# Substitutions in an antibody Fv against a DUF4325 domain-containing protein

The target is a DUF4325 domain-containing protein from Hyphomicrobiales, possibly one domain of a longer chain.

Target sequence: MRTLSIATDFSRYPGPRYRRNGEFSGQAFREEKLIPALKEVQASGEVLIVILDDVAGYGSSFLEEAFGGLIREGFSEADLKRHLRIEAHTSRFKHHKKRAETYVADAAARSLLPKP

Starting Fv: VH: EVQLVESGGGLVQPGGSLRLSCAASGFTFSSSYMNWVRQAPGKGLEWVGEIATSKLSYTTHYAESVKGRFTISRDDSKNSLYLQMNSLKTEDTAVYYCARPGPFLDLSSGYEVQMAPWGQGTTVTVSS VL: DIVMTQTPLSLSVTPGQPASISCKSSQSGYNGRGPLDVNWVLQKPGQSPQRLIYENSDRVSGVPDRFSGSGSGTDFTLKISRVEAEDVGVYYCMQDDDLLTFGQGTKLEIK

Computed backbone of the complex, before any changes:
Amino acid sequence: MRTLSIATDFSRYPGPRYRRNGEFSGQAFREEKLIPALKEVQASGEVLIVILDDVAGYGSSFLEEAFGGLIREGFSEADLKRHLRIEAHTSRFKHHKKRAETYVADAAARSLLPKP
Amino acid sequence: EVQLVESGGGLVQPGGSLRLSCAASGFTFSSSYMNWVRQAPGKGLEWVGEIATSKLSYTTHYAESVKGRFTISRDDSKNSLYLQMNSLKTEDTAVYYCARPGPFLDLSSGYEVQMAPWGQGTTVTVSS
Amino acid sequence: DIVMTQTPLSLSVTPGQPASISCKSSQSGYNGRGPLDVNWVLQKPGQSPQRLIYENSDRVSGVPDRFSGSGSGTDFTLKISRVEAEDVGVYYCMQDDDLLTFGQGTKLEIK
């Protein structure tokens, strides 16, 4: 089991969707922290716990890019269910856990749609 | 409070030059892309250009209508954005706004995530 | 460049009635991947633009809850559940994921 706290391991002030939009983006978190850690636990057969608590707040675009972006980067929903847990331990952040999980599911559903 | 304040507009003749400024406060200016947007009288909003952060070597991009004539720069130590306009044409007559894309952390509201408000703009009039 | 196409370009609404504005983008997100972050902006007569909605559905602080945004992919909608006299002006959809690009605007008038 391995933990990744956004507040302590990345930023207490998560920002926009992309690096080009500003500091501490969902893209930056996914590429610099989340994917490397996820690959390690996948290789070892462990679970990565991502802790959402103790930041100033999250925009929806940050969470969608960080977690929905895993699907777009080639992780299957089944792999994520096996190796990733998104946790929010206080009531202030439990809504963000649900949002992040929904974004993964939505991205997976979107990846199955034919391009027009 | 989060503010973007444009200044430097005025009346100039075609072919003239003008430098606009935008003072930013209430967010981390140095880590944000910044944009110029304009609105000609009676028309819609039009993107003018963008400037990236120091990590991206302040790379700029411009609308085709202003490319080669306008230059965007910034001074992160002064939280300031600039638009140098050269070879002005009558079709450059507009209200000019600076804009920040995407959400930001509002330092004045206890670090809530929100969007930068638009300022009042600065008016540029190009006529003979 | 992401092109934003707005419909209708003009609305005339009886006070208290709903209004709906549609915006369609030429692609779903940056480089055609992921969702597009759409903003709705109101410019009241004689004023500078003000944001109402960001990230498709999030209201800016202080915006009344009669304004709602929805949509995903390439299709986005702003709804006003009950139009009031102070809602007159021009509404723009715009995206700020890749540069800033705007729809043509929708002029809302009271009948």

Numbering is sequential along each chain. The site centres on target Tyr13 to Glu23, a stretch rich in tyrosine and arginine, and includes the loop and helix spanning Ala56 to Glu65. All structures are predictions, and every effect on binding is computed from them rather than measured.

## Heavy Pro103→Val

Our model suggests that heavy Pro103→Val has little effect on recognition, so the starting design remains the running best. Proline rests against target Pro16, whereas valine only grazes it, implying that this packing contributes little in the starting pose.

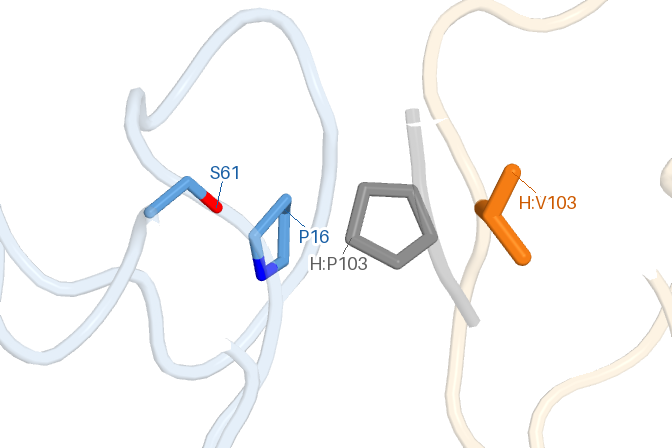
Heavy Pro103→Val is shown with the old side chain in gray, the new one in orange, and target Pro16 and Ser61 in blue. Dashes in these pictures mark polar contacts in a single prediction; the discussion ignores those that don't recur across predictions.

## Heavy Ser31→Lys + light Ser28→Asp

With heavy Ser31→Lys + light Ser28→Asp, predicted binding is essentially unchanged, and the running best stands. Heavy Lys31 replaces a hydrogen bond to target Glu23 with a salt bridge, and light Asp28 turns a faint contact with target Arg110 into another. The cost of desolvating these charges may offset their attraction.

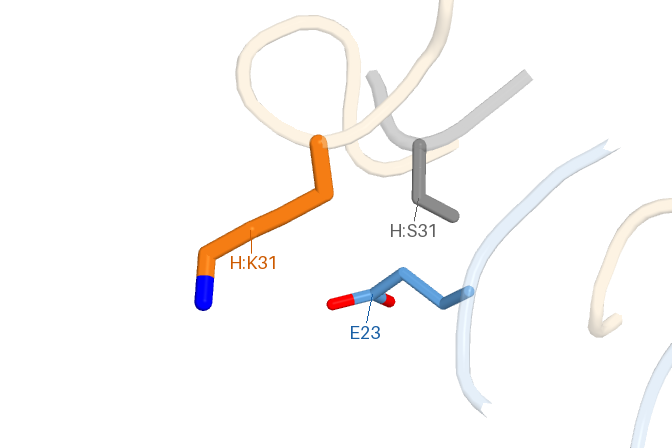
Heavy Ser31→Lys is shown with target Glu23.

## Heavy Pro101→Ser + light Pro35→Tyr

If heavy Pro101→Ser + light Pro35→Tyr is introduced, binding is expected to weaken greatly. Heavy Pro101 skims target Asn21, and light Pro35 lies against target Glu64. The variant cannot be placed reliably, so its contacts are unknown. Lost loop rigidity or the bulk of tyrosine could be responsible.

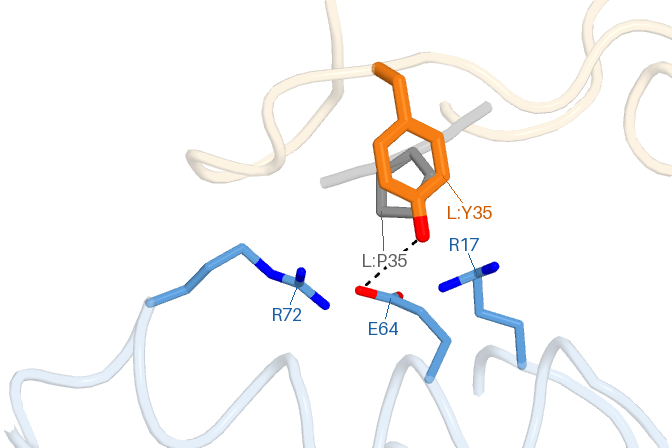
Light Pro35→Tyr is shown with target Arg17, Glu64 and Arg72.

## Heavy Val113→Ile + light Asp37→Arg

The heavy Val113→Ile + light Asp37→Arg change seems to hurt predicted binding severely, leaving no trustworthy complex. Heavy Val113 only brushes target Pro14 and Gly59, while light Asp37 forms a salt bridge with target Arg17. Repulsion between arginines is a plausible cause, although neither substitution is tested alone.

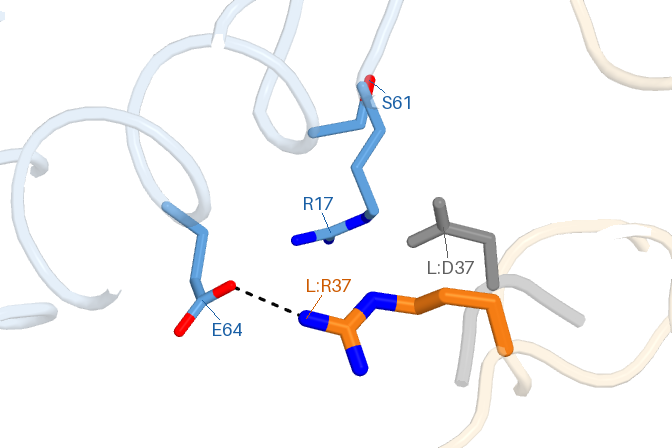
Light Asp37→Arg is shown with target Arg17, Ser61 and Glu64.

## Light Arg33→Asn + light Asp97→Glu

Our model suggests that light Arg33→Asn + light Asp97→Glu strongly hinders recognition. Light Arg33 hydrogen-bonds to the target Arg72 backbone and pairs with Glu73. Light Asp97 meets target Tyr18 and bonds through its own backbone to Arg20. The variant's placement is too uncertain to show which interactions fail.

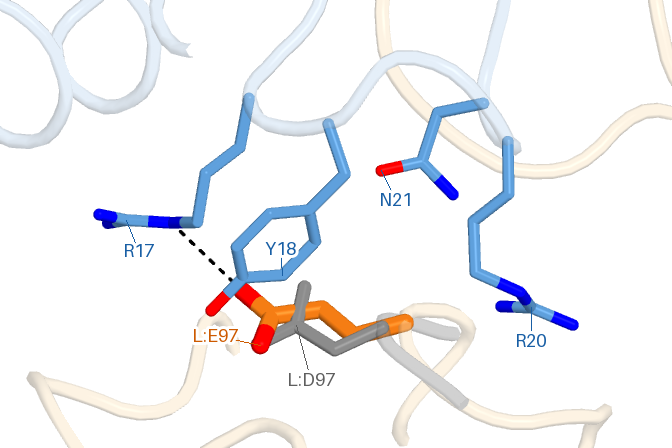
Light Asp97→Glu is shown with target Arg17, Tyr18, Arg20 and Asn21.

## Heavy Ser31→Lys + heavy Pro103→Tyr

With heavy Ser31→Lys + heavy Pro103→Tyr, predicted binding improves, and this variant becomes the running best. In the new pose, heavy Lys31 lies against target Glu23 without serine's hydrogen bond. Heavy Tyr103 keeps the contact with target Pro16 and adds a backbone-to-backbone hydrogen bond with Asn21. Removing proline's ring may free the backbone for this bond, but the gain belongs to the pair.

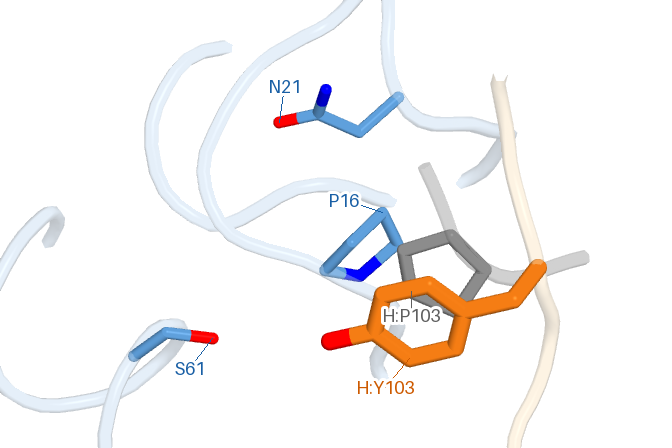
Heavy Pro103→Tyr is shown with target Pro16, Asn21 and Ser61, the old binder overlaid on the new pose.

## Light Tyr30→Val + light Arg33→Gly

If light Tyr30→Val + light Arg33→Gly is introduced, binding is expected to improve, and both substitutions are carried forward. Light Tyr30, by now against target Lys115 and Pro116, gives way to a valine that grazes target Tyr18. Light residue 33 only skims target Tyr18 and Arg72, before and after. Smaller residues may let the loop settle more comfortably, though the contacts do not establish this.

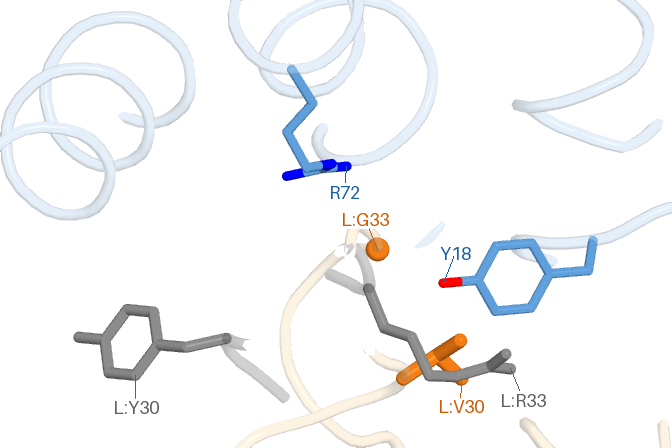
Light Tyr30→Val + light Arg33→Gly is shown with target Tyr18 and Arg72, the old binder overlaid on the new pose.

## Heavy Tyr103→Ile + light Val30→Tyr

The heavy Tyr103→Ile + light Val30→Tyr change seems to hurt modelled binding and is dropped. Heavy Ile103 retains the packing against target Pro16, meets Gly15 and bonds to the Asn21 backbone. Light residue 30 stays in marginal contact with target Tyr18. These contacts leave the decline unexplained.

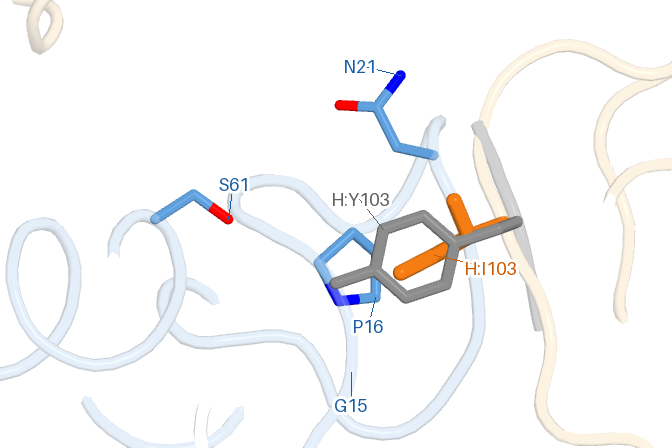
Heavy Tyr103→Ile is shown with target Gly15, Pro16, Asn21 and Ser61.

## Light Asp96→Asn

Our model suggests that light Asp96→Asn enhances recognition, giving a new running best. The backbone hydrogen bond to target Asn21 persists, asparagine adds packing against target Arg20, and heavy Tyr33 gains contact with target Arg19. A neutral amide may be easier to bury here than a similarly sized carboxylate, even beside arginine.

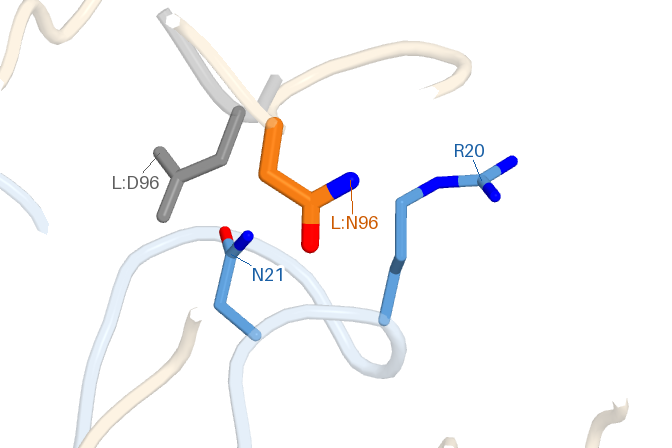
Light Asp96→Asn is shown with target Arg20 and Asn21.

## Heavy Thr28→Lys + heavy Leu107→Glu

With heavy Thr28→Lys + heavy Leu107→Glu, predicted binding stays level with the running best, and neither is kept. Heavy Lys28 forms a salt bridge with target Glu23, which threonine scarcely reaches. Heavy Glu107 lies against target Tyr13, as leucine does. Light Asn96 trades packing against target Arg20 for a backbone hydrogen bond, so gains and losses may cancel.

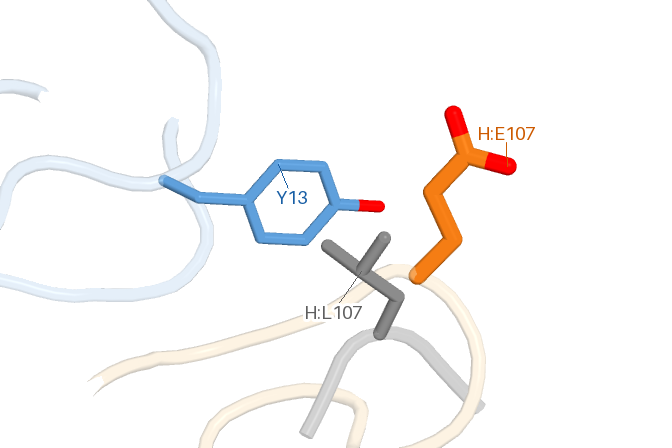
Heavy Leu107→Glu is shown with target Tyr13.

## Light Gly32→Asp + light Asn96→Tyr

If light Gly32→Asp + light Asn96→Tyr is introduced, binding is expected to weaken sharply. Light Asp32 exchanges glycine's faint contact with target Arg72 for a salt bridge to Lys115, and light Tyr96 keeps asparagine's contacts. However, light Gly34 loses its backbone hydrogen bond to target Tyr18, and light Pro35 its packing against target Arg110. Either substitution may disturb the first light-chain loop.

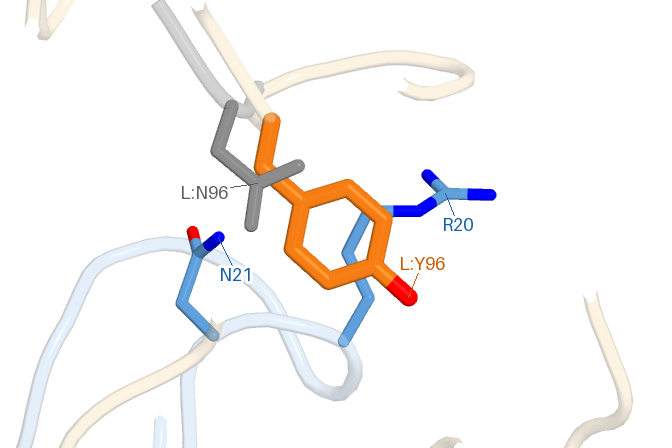
Light Asn96→Tyr is shown with target Arg20 and Asn21.

## Heavy Tyr111→Met

The heavy Tyr111→Met change seems to do little to predicted binding and is not retained. Tyrosine covers target Ala56 and Gly57, methionine only Ala56. Elsewhere, some packing against target Arg19, Arg20 and Arg110 disappears, while light Asn96 gains a backbone hydrogen bond to Arg20. The aromatic ring appears dispensable.

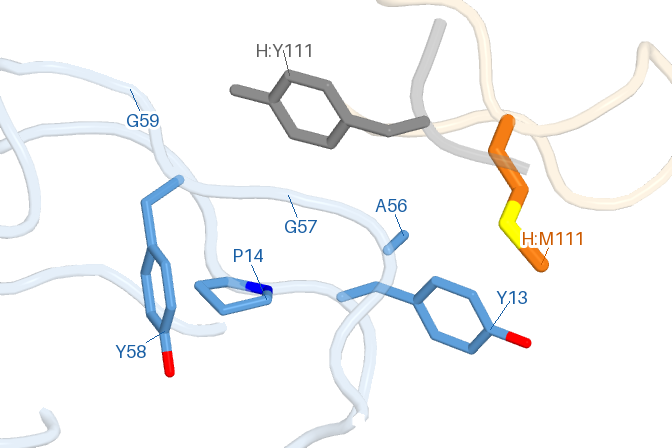
Heavy Tyr111→Met is shown with target Tyr13, Pro14 and Ala56 to Gly59.

## Light Asp97→Tyr

Our model suggests that light Asp97→Tyr greatly hinders recognition. Tyrosine still meets target Tyr18 and adds a backbone hydrogen bond to Arg20, but the pose shifts. Hydrogen bonds from heavy Tyr103 to target Asn21 and from light Gly34 to target Tyr18 are lost. New heavy-chain packing against target Pro14 and Asn21 apparently cannot compensate.

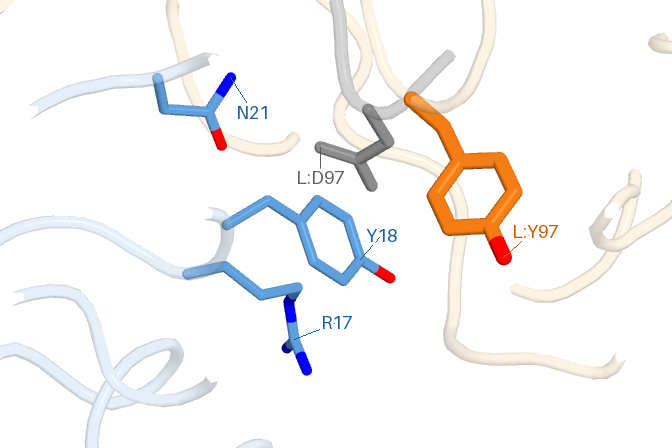
Light Asp97→Tyr is shown with target Arg17, Tyr18 and Asn21.

## Light Ser28→Thr

With light Ser28→Thr, predicted binding remains about the same, and the running best stands. A glancing contact with target Arg110 gives way to one with Pro116, suggesting a peripheral position. Heavy Tyr33 and light Asn96 lose packing against target Arg19 and Arg20, respectively, without evident cost.

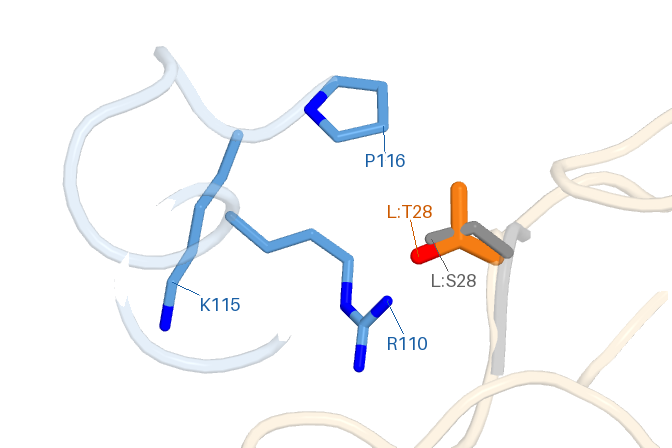
Light Ser28→Thr is shown with target Arg110, Lys115 and Pro116.

## The resulting design and the target's preferences

The best design carries heavy Ser31→Lys + Pro103→Tyr and light Tyr30→Val + Arg33→Gly + Asp96→Asn. Its interface is modelled with confidence, and its predicted binding is far better than that of the starting Fv.

Final Fv: VH: EVQLVESGGGLVQPGGSLRLSCAASGFTFSKSYMNWVRQAPGKGLEWVGEIATSKLSYTTHYAESVKGRFTISRDDSKNSLYLQMNSLKTEDTAVYYCARPGYFLDLSSGYEVQMAPWGQGTTVTVSS VL: DIVMTQTPLSLSVTPGQPASISCKSSQSGVNGGGPLDVNWVLQKPGQSPQRLIYENSDRVSGVPDRFSGSGSGTDFTLKISRVEAEDVGVYYCMQNDDLLTFGQGTKLEIK

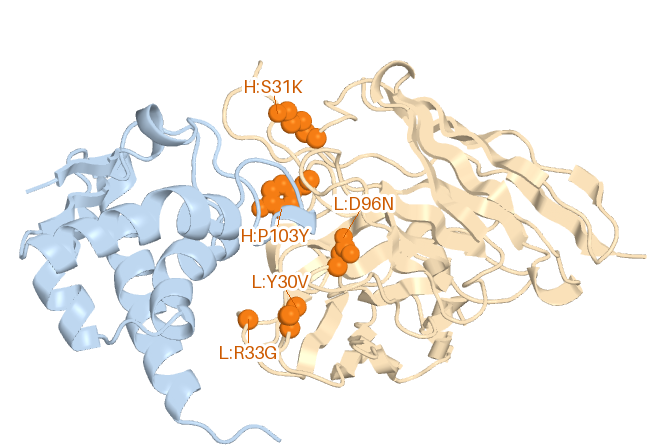
The whole complex is shown with the target in pale blue, the binder in pale orange and the substituted side chains as orange spheres.

The predictions favor a binder that closely follows target Tyr13 to Glu23. On the heavy chain, Tyr103 covers target Gly15 and Pro16 and bonds to the Asn21 backbone, while Lys31, introduced with it, meets Glu23. Heavy Tyr33 lies against target Arg19 and Arg20, and heavy Glu50 and Lys55 complement the charges of target Arg20 and Glu32. Heavy Leu105 and Leu107 offer nonpolar surface to target Tyr13, and heavy position 111 accepts tyrosine or methionine.

On the light chain, the favored arrangement has an acid at 37 facing target Arg17, Glu55 hydrogen-bonding to target Ser61, a compact amide at 96 and aspartate at 97. Small residues at 30 and 33 are favored together, with Gly34 and Pro35 preserved.

The predictions argue against tyrosine at light 97 and against shifts that break backbone hydrogen bonds to target Tyr18 and Asn21. Less certainly, since the evidence comes from paired substitutions, they discourage positive charge at light 37 and bulky rings at light 35 or 96. Variants that add peripheral salt bridges show no predicted advantage.